Fitting a nanobody to an ABM domain-containing protein

How does a binder cover a greasy patch without stranding the charges beside it? That is the problem posed by this ABM domain-containing protein from Candidatus Tectomicrobia, whose largely helical site sets methionine, isoleucine and cysteine among acidic and basic side chains. Burying nonpolar surface is favorable, but burying a charge without a partner is costly. All structures and binding outcomes here are computed, not measured.

The target sequence: MLTFTAKLTIKAGYEDEFECIMRMAVPKVREEPGNHAYIFHRSTDNPRVFMFYEVYENEEAFTAHRAHLKEMGIDLRALLDGSPALEFYEKLL

The starting nanobody (VHH): QVQLVETGGGLVQPGGSLRLSCTASGFTFSEYWMTWYRQAPGKQRELVAVIDPNGDETNYTDSVRGRFTISRDNTKNMVYLQMNSLKPEDTAVYYCNVPGNESWGQGTQVTVSS

Structure prediction before any mutation:
């Protein structure tokens, strides 16, 4: 299992656009055969900050996920302020 | 260069309708989500609606849901906003955009006044 959080800071003025698009994309990501979790969060302290909790079967499943986002016309780089911060975890229990 | 030309604005009474059009060029239109934004005097630009590349998925800000309909024609590189049941609060300059583009068009003025 590939488990990570992805923390994204969105360009000022585009936060609502990002949320609006991702609210429609999240259910489709959850239909990916290799996706085990895709949970979408907005920071309570900074409205420009979002976080995804993500679990994939393996790296190939994550590669398929990125291809799926591209097929849906989602280019996260265009809306990001900086780079995503990824933190990887090992499931213990 | 991304170019966006908004048309179709005008003066309308409350409860009336308008249809806005946006002609887009300078990018592969059919590969991208398109958006409508609006800006009232003295306010920040706010999201109105989004549409996916194929026109299959749409979403709206709560204040316009059920009254406005976004659509697109990929053969003409156009995106539309059908605005029904217009209210004075909808008075603004309306802009279309493609995600991440910072070169906004001139917009089209919508004025809802009794």
């Amino acid at each position: 299992m590939l488990t990570f959080t992805a923390k994204l800071t969105i360009k000022a003025g585009y936060e609502d656009e990002f949320e609006c698009i991702m609210r429609m994309a999240v259910p489709k990501v959850r239909e990916e055969p290799g996706n085990h979790a895709y949970i979408f969060h907005r920071s309570t302290d900074n409205p420009r900050v979002f976080m995804f909790y993500e679990v994939y079967e393996n790296e190939e499943a994550f590669t398929a996920h990125r291809a799926h986002l591209k097929e849906m016309g989602i280019d996260l780089r265009a809306l990001l302020d900086g780079s995503p911060a990824l933190e990887f975890y090992e499931k213990l229990l | 260069q991304v170019q966006l030309v908004e048309t179709g604005g005008g003066l309308v009474q409350p409860g009336g309708s308008l249809r806005l059009s946006c002609t887009a060029s300078g990018f592969t239109f059919s590969e991208y989500w398109m958006t409508w934004y609006r800006q009232a005097p003295g306010k920040q630009r706010e999201l109105v609606a989004v549409i996916d590349p194929n026109g299959d998925e749409t979403n709206y800000t709560d204040s316009v849901r059920g009254r406005f309909t976004i659509s697109r024609d990929n053969t003409k590189n156009m995106v539309y906003l059908q605005m029904n049941s217009l209210k004075p609060e909808d008075t603004a300059v309306y802009y279309c955009n493609v995600p991440g583009n910072e070169s906004w068009g001139q917009g089209t003025q919508v004025t809802v006044s009794s």

Numbering runs sequentially along each chain, with no antibody scheme. At the start, the binder's Trp33, in CDR1, lies against the target's Ile21, Met24 and Gly73 and hydrogen-bonds to the backbone of Met72. From the binder's framework, Tyr37 hydrogen-bonds to target Glu17, and Leu47 meets target Asp16, Glu17 and Cys20. Each trial makes one or more swaps in the working design, the best nanobody so far, and is compared with it.

1. Does the V50P+P53I+T58R variant retain, exceed or fall short of the working design's predicted binding? Result: It falls far short. All three swaps lie in CDR2, where Val50 rests on the target's Cys20, Pro53 grazes its Met72 and Gly73, and Thr58 grazes its Met24. The variant cannot be placed reliably on the target. Moving a proline changes backbone constraints and may distort the loop, but no swap is tested alone.

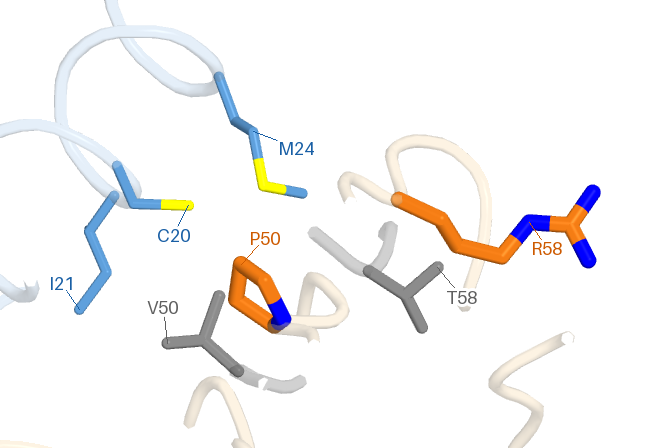
V50P and T58R near target Cys20, Ile21 and Met24, with old side chains gray, new ones orange and target residues blue. The close-ups each come from a single predicted structure, whose polar contacts are dashed; the discussion ignores those that don't recur across predictions.

2. Judge the T58I+N97I+G100D variant: does predicted binding drop? Result: Yes, steeply, leaving no dependable model of the complex. The original residues make only glancing contacts: Thr58 with target Met24 and, in CDR3, Asn97 with target Tyr14 and Gly100 with target Lys11, Ala78 and Leu79. Such light contacts do not explain the loss, though replacing a glycine may restrict the loop.

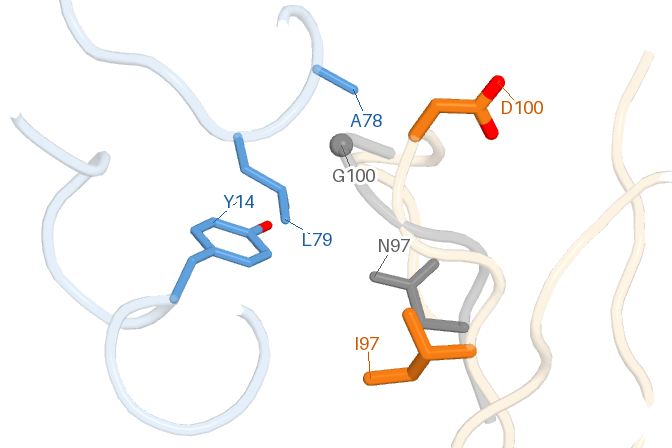
G100D and N97I beside target Tyr14, Ala78 and Leu79.

3. What does N97H+P99K do to predicted binding? Result: It weakens it. In CDR3, His97 sits more firmly on target Tyr14 than asparagine does. Pro99 touches target Glu17 and Leu79, whereas Lys99 lies against Asp75 and Leu79 without forming a salt bridge. The binder's Thr35 gains a hydrogen bond to target Glu17, but its Asn101 loses a backbone hydrogen bond to target Tyr14. The new contacts apparently do not repay the rearrangement.

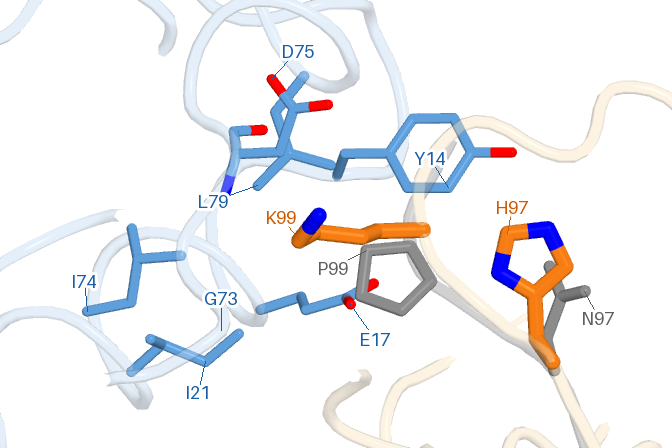
P99K and N97H among target residues including Tyr14, Glu17, Asp75 and Leu79.

4. Does V50T+N101S match, beat or trail the working design in predicted binding? Result: It trails badly, and its placement is uncertain. Threonine keeps the shape of CDR2's Val50 but brings a hydroxyl to a nonpolar contact with target Cys20, which may be costly. In CDR3, Asn101 bonds to target Tyr14 through its backbone, something serine could in principle also do. Either swap may be responsible.

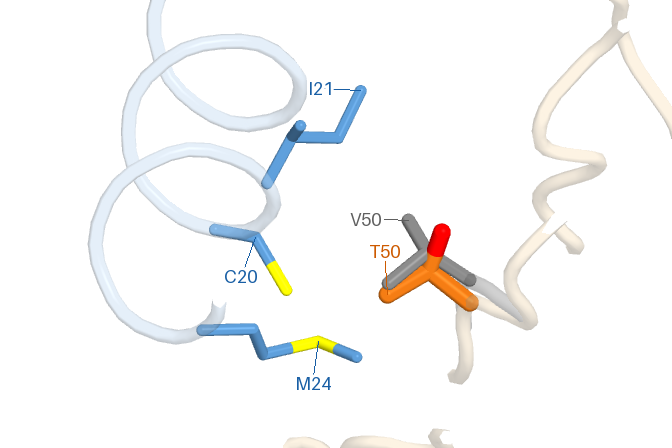
V50T near target Cys20, Ile21 and Met24.

5. Consider T35H+E57N+N59L: does predicted binding fall? Result: Yes, sharply, and no trustworthy pose emerges. Three contacts are altered together: CDR1's Thr35 against target Glu17, CDR2's Glu57 in a salt bridge with target Lys28, and CDR2's Asn59 against target Cys20 and Met24. Neutral asparagine cannot keep the salt bridge, and histidine needs more room than threonine, but the blame cannot be divided.

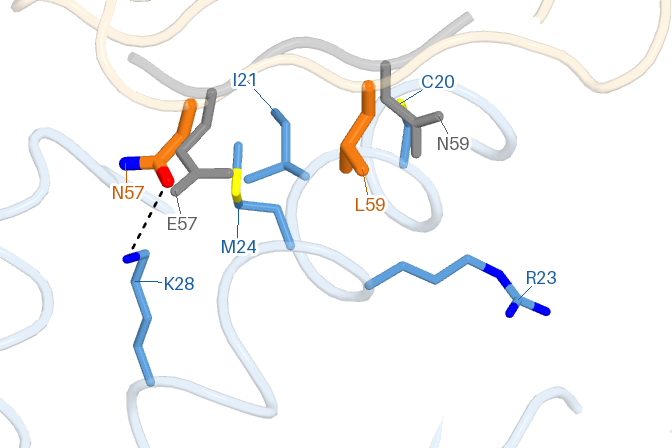
N59L and E57N near target Cys20, Met24 and Lys28.

6. What does T35N+N59T+G100S do to predicted binding? Result: It greatly weakens it. With a swap in each CDR, the nanobody finds no reliable position. The new side chains are all small and polar, yet they reshape the contacts of Thr35 with target Glu17 and of Asn59 with target Cys20 and Met24, and remove a flexible glycine at the interface's edge. Similar polarity, it seems, does not ensure a similar fit.

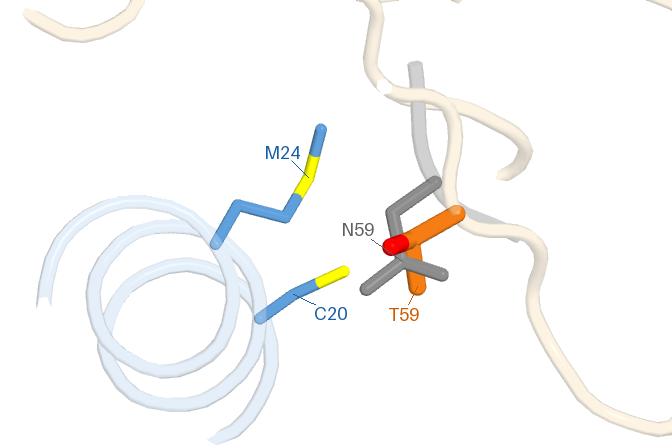
N59T beside target Cys20 and Met24.

7. Does T35K retain, exceed or fall short of the working design's predicted binding? Result: It falls far short. Thr35 in CDR1 lies against the target's Glu17, so lysine might seem to offer a salt bridge, yet this swap alone leaves the complex without a credible pose. The position may have room only for a compact side chain, which would also fit the histidine and asparagine variants.

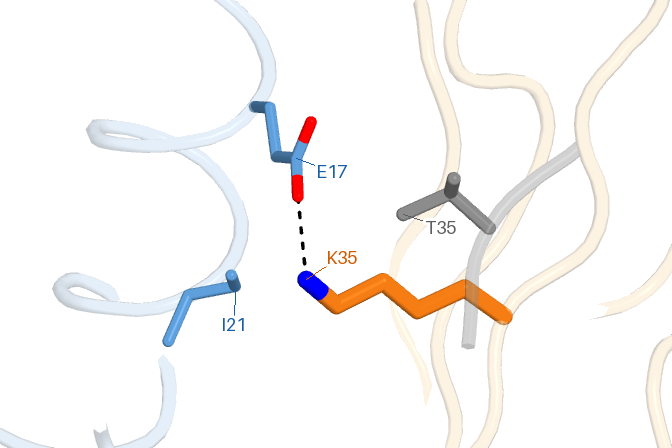
T35K near target Glu17 and Ile21.

8. Judge the P53E variant: does predicted binding drop? Result: No, it climbs, and P53E enters the working design. Pro53 in CDR2 skims target Met72 and Gly73, while Glu53 makes no lasting contact. Instead the whole pose shifts. The binder's Tyr32 reaches target Gly73, and its Trp33 gains target Ala25 and Lys28. Binder residues Thr35, Leu47 and Val50 let go of target Glu17, Asp16 and Cys20, respectively. The benefit looks indirect, perhaps because removing proline lets the loop settle differently.

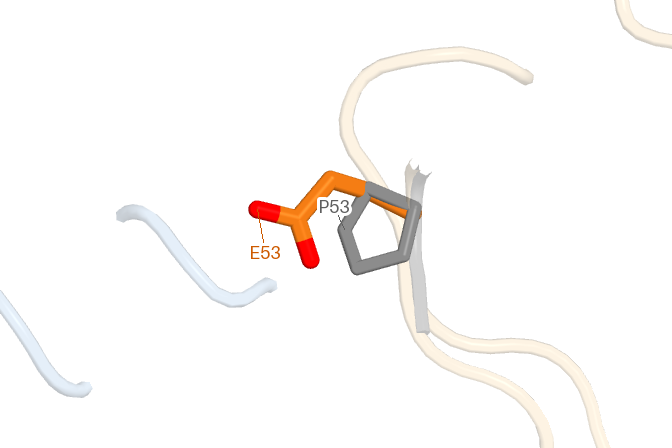
P53E, with the old binder laid onto the new pose and no target residue close enough to be drawn.

9. What does E31P+I51G+D52E do to predicted binding? Result: It weakens it severely. In CDR2, Asp52 forms a salt bridge with target Lys28 in the shifted pose; Glu52 keeps it and adds contact with target Met24. Positions 31, in CDR1, and 51, in CDR2, remain peripheral. However, binder Tyr32 leaves target Gly73, and binder Leu47 leaves target Ile21. The new proline and glycine may disturb the backbone that positions other side chains.

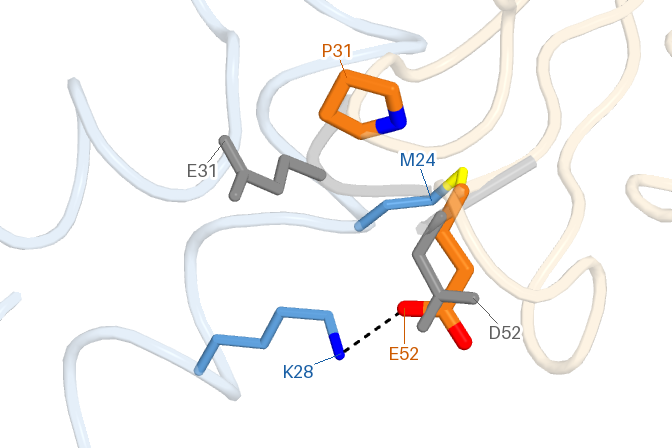
D52E and E31P, with target Met24 and Lys28.

10. Does T58G+V98L hold, raise or lower predicted binding? Result: It lowers it. Position 58 in CDR2 brushes target Met24 as either threonine or glycine. In CDR3, Val98 has a faint contact with target Gly73 that Leu98 does not maintain. These small differences hardly explain the outcome, which may arise within the nanobody itself.

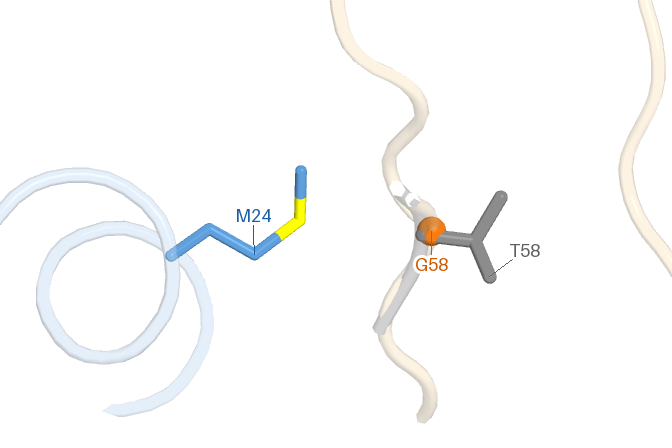
T58G beside target Met24.

11. Consider E31W+T58W: does predicted binding fall? Result: Yes, it falls. Tryptophan offers a broad surface, but neither ring finds much to cover. Trp31 in CDR1 only skims target Glu71, Met72 and Gly73, as glutamate does, and Trp58 in CDR2 only skims target Met24. Meanwhile binder Pro99 loses target Ile21. Bulk at these edge positions appears to buy little.

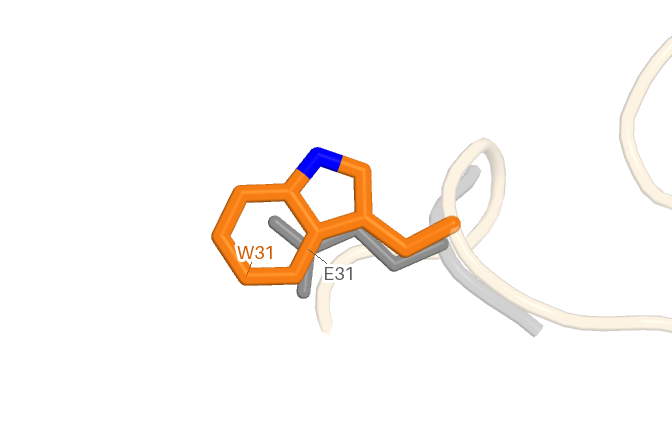
E31W, with no target residue close enough to be drawn.

12. What does Y32W+E57M do to predicted binding? Result: It greatly strengthens it, and both swaps are carried forward. In CDR1, Trp32 extends tyrosine's contact with target Gly73 to Ile74, and the binder's Trp33 now meets Gly73 and forms a backbone-to-backbone hydrogen bond with it. In CDR2, Glu57 by this stage lies on target Met24 with no salt bridge. Met57 covers target Met24, Pro27 and Lys28, a stretch that plausibly suits a flexible nonpolar chain better than an unpaired charge. The credit belongs to the pair.

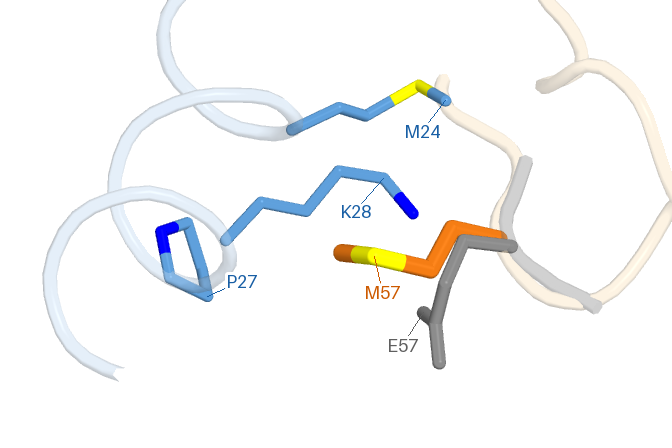
E57M against target Met24, Pro27 and Lys28.

13. Does I51V+D52G+N59D retain, exceed or fall short of the working design's predicted binding? Result: It falls far short, with no reliable pose. All three swaps are in CDR2. Ile51 is marginal to target Met24, but glycine at 52 removes the carboxylate that pairs with target Lys28. Asn59 by now hydrogen-bonds to the backbone of target Cys20 while touching Cys20 and Met24. Aspartate has a similar shape but lacks the amide donor and adds a charge, so both of these losses may matter.

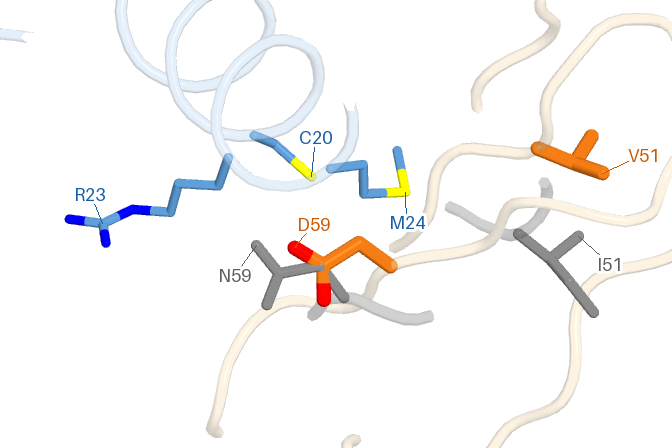
N59D and I51V near target Cys20, Arg23 and Met24.

14. Judge the W32F+T58V+N59V variant: does predicted binding drop? Result: Yes, heavily, and the arrangement of the complex becomes uncertain. Phenylalanine shrinks the CDR1 ring that covers target Gly73 and Ile74. In CDR2, Thr58 has little contact to lose, but valine at 59 has no side-chain group to bond with the backbone of target Cys20. That is a plausible cause, though not an isolated one.

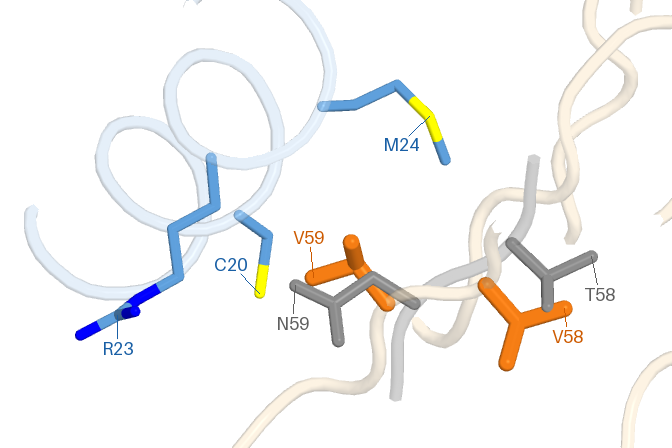
N59V and T58V near target Cys20, Arg23 and Met24.

15. What does W32Y+P99R do to predicted binding? Result: It weakens it. In CDR3, Pro99 rests on target Ile21 and Ile74; Arg99 touches Ile21 and Gly73 and forms a salt bridge with target Glu17. The framework's Gln44 also reaches target Tyr14. In CDR1, however, Tyr32 loses tryptophan's hold on target Gly73 and Ile74, and Trp33 gives up target Ile21 and Gly73, backbone hydrogen bond included. The salt bridge may not repay these losses and the cost of bringing a charge against nonpolar surface.

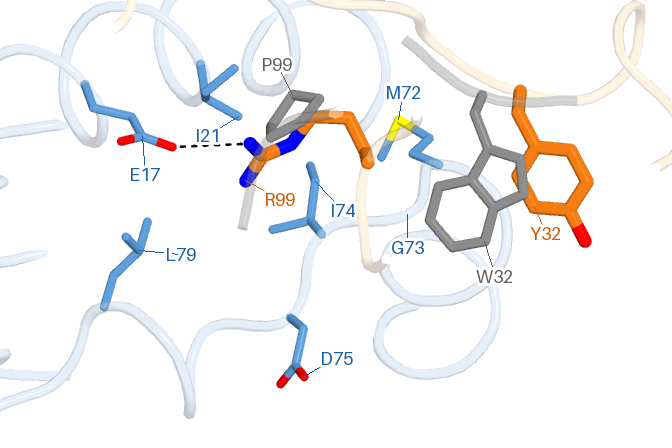
P99R and W32Y, with target residues including Glu17, Ile21, Gly73 and Ile74.

16. Does T28S+W32Y+P99L match, beat or trail the working design in predicted binding? Result: It beats it and becomes the working design. CDR1 loses the same contacts as in trial 15, and its position 28 has no stable target contact before or after. In CDR3, Leu99 trades proline's contact with target Ile74 for Gly73 and keeps Ile21. Binder Gln44 touches target Tyr14 and hydrogen-bonds to the backbone of Gly13, and binder Glu53 gains a salt bridge with target Lys28. Leucine probably suits this nonpolar spot better than arginine or lysine, although T28S prevents a clean comparison.

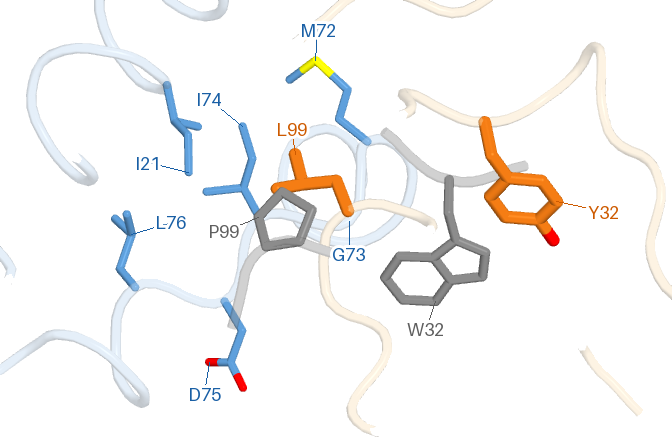
P99L and W32Y, with target residues including Ile21, Met72, Gly73 and Ile74.

17. Consider W33F+I51M+N59I: does predicted binding fall? Result: Yes, a long way, and no convincing pose remains. Trp33 in CDR1 spans target Met24, Ala25, Lys28, Met72 and Ile74, and phenylalanine offers a smaller ring for that surface. In CDR2, Ile51 merely brushes target Met24, while isoleucine at 59 forfeits the side-chain hydrogen bond to target Cys20. Either central contact could account for the loss.

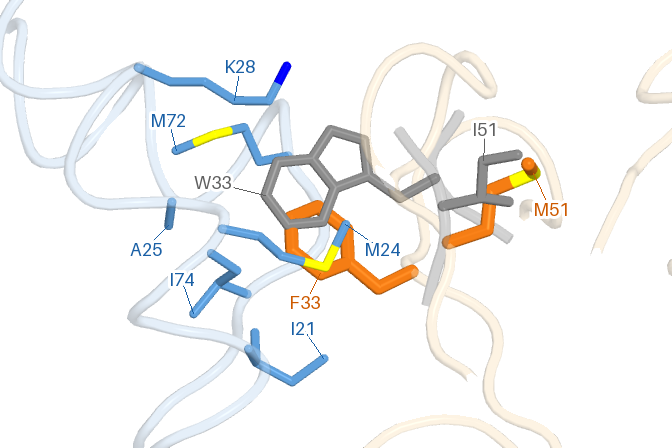
W33F and I51M, with target Ile21, Met24, Ala25, Lys28, Met72 and Ile74.

The best design overall comes from trial 16. It carries T28S+P53E+E57M+P99L, with position 32 back to tyrosine. Its predicted binding is far better than the starting design's, and its interface is modelled with confidence.

The final sequence: QVQLVETGGGLVQPGGSLRLSCTASGFSFSEYWMTWYRQAPGKQRELVAVIDENGDMTNYTDSVRGRFTISRDNTKNMVYLQMNSLKPEDTAVYYCNVLGNESWGQGTQVTVSS

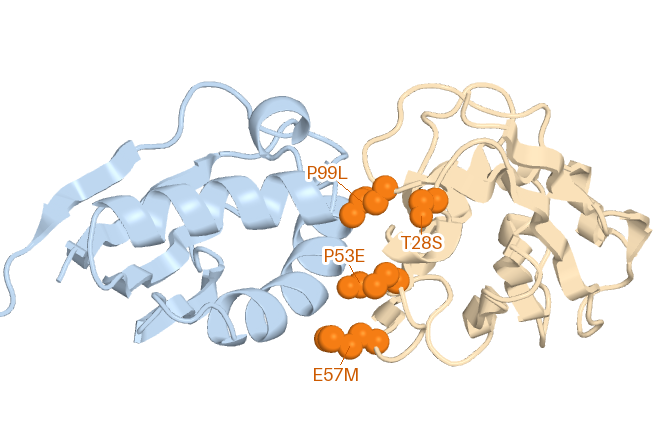
The whole final complex, with the target pale blue, the binder pale orange and side chains that differ from the start as orange spheres.

What, then, does this target want? The predictions favor nonpolar cover for its Cys20, Ile21, Met24 and Pro27 and the neighboring Met72 to Ile74. The binder supplies a broad aromatic ring at Trp33, aliphatic side chains at Leu47, Val50 and Leu99, and a flexible, uncharged Met57. Around these, the predictions favor matched polar partners: acidic Asp52 and Glu53 for target Lys28, the Tyr37 hydroxyl for target Glu17, and the amides of Gln44 and Asn59 for the backbones of target Gly13 and Cys20. Every variant that replaces Asn59 fares far worse, though always alongside other swaps.

The predictions disfavor lysine at binder position 35 and, less certainly because those swaps come in groups, a positive charge at 99, extra bulk at 31 and 58, and new glycines or prolines at 50 to 52. On this surface, they suggest, an added salt bridge is not enough when the packing around it suffers.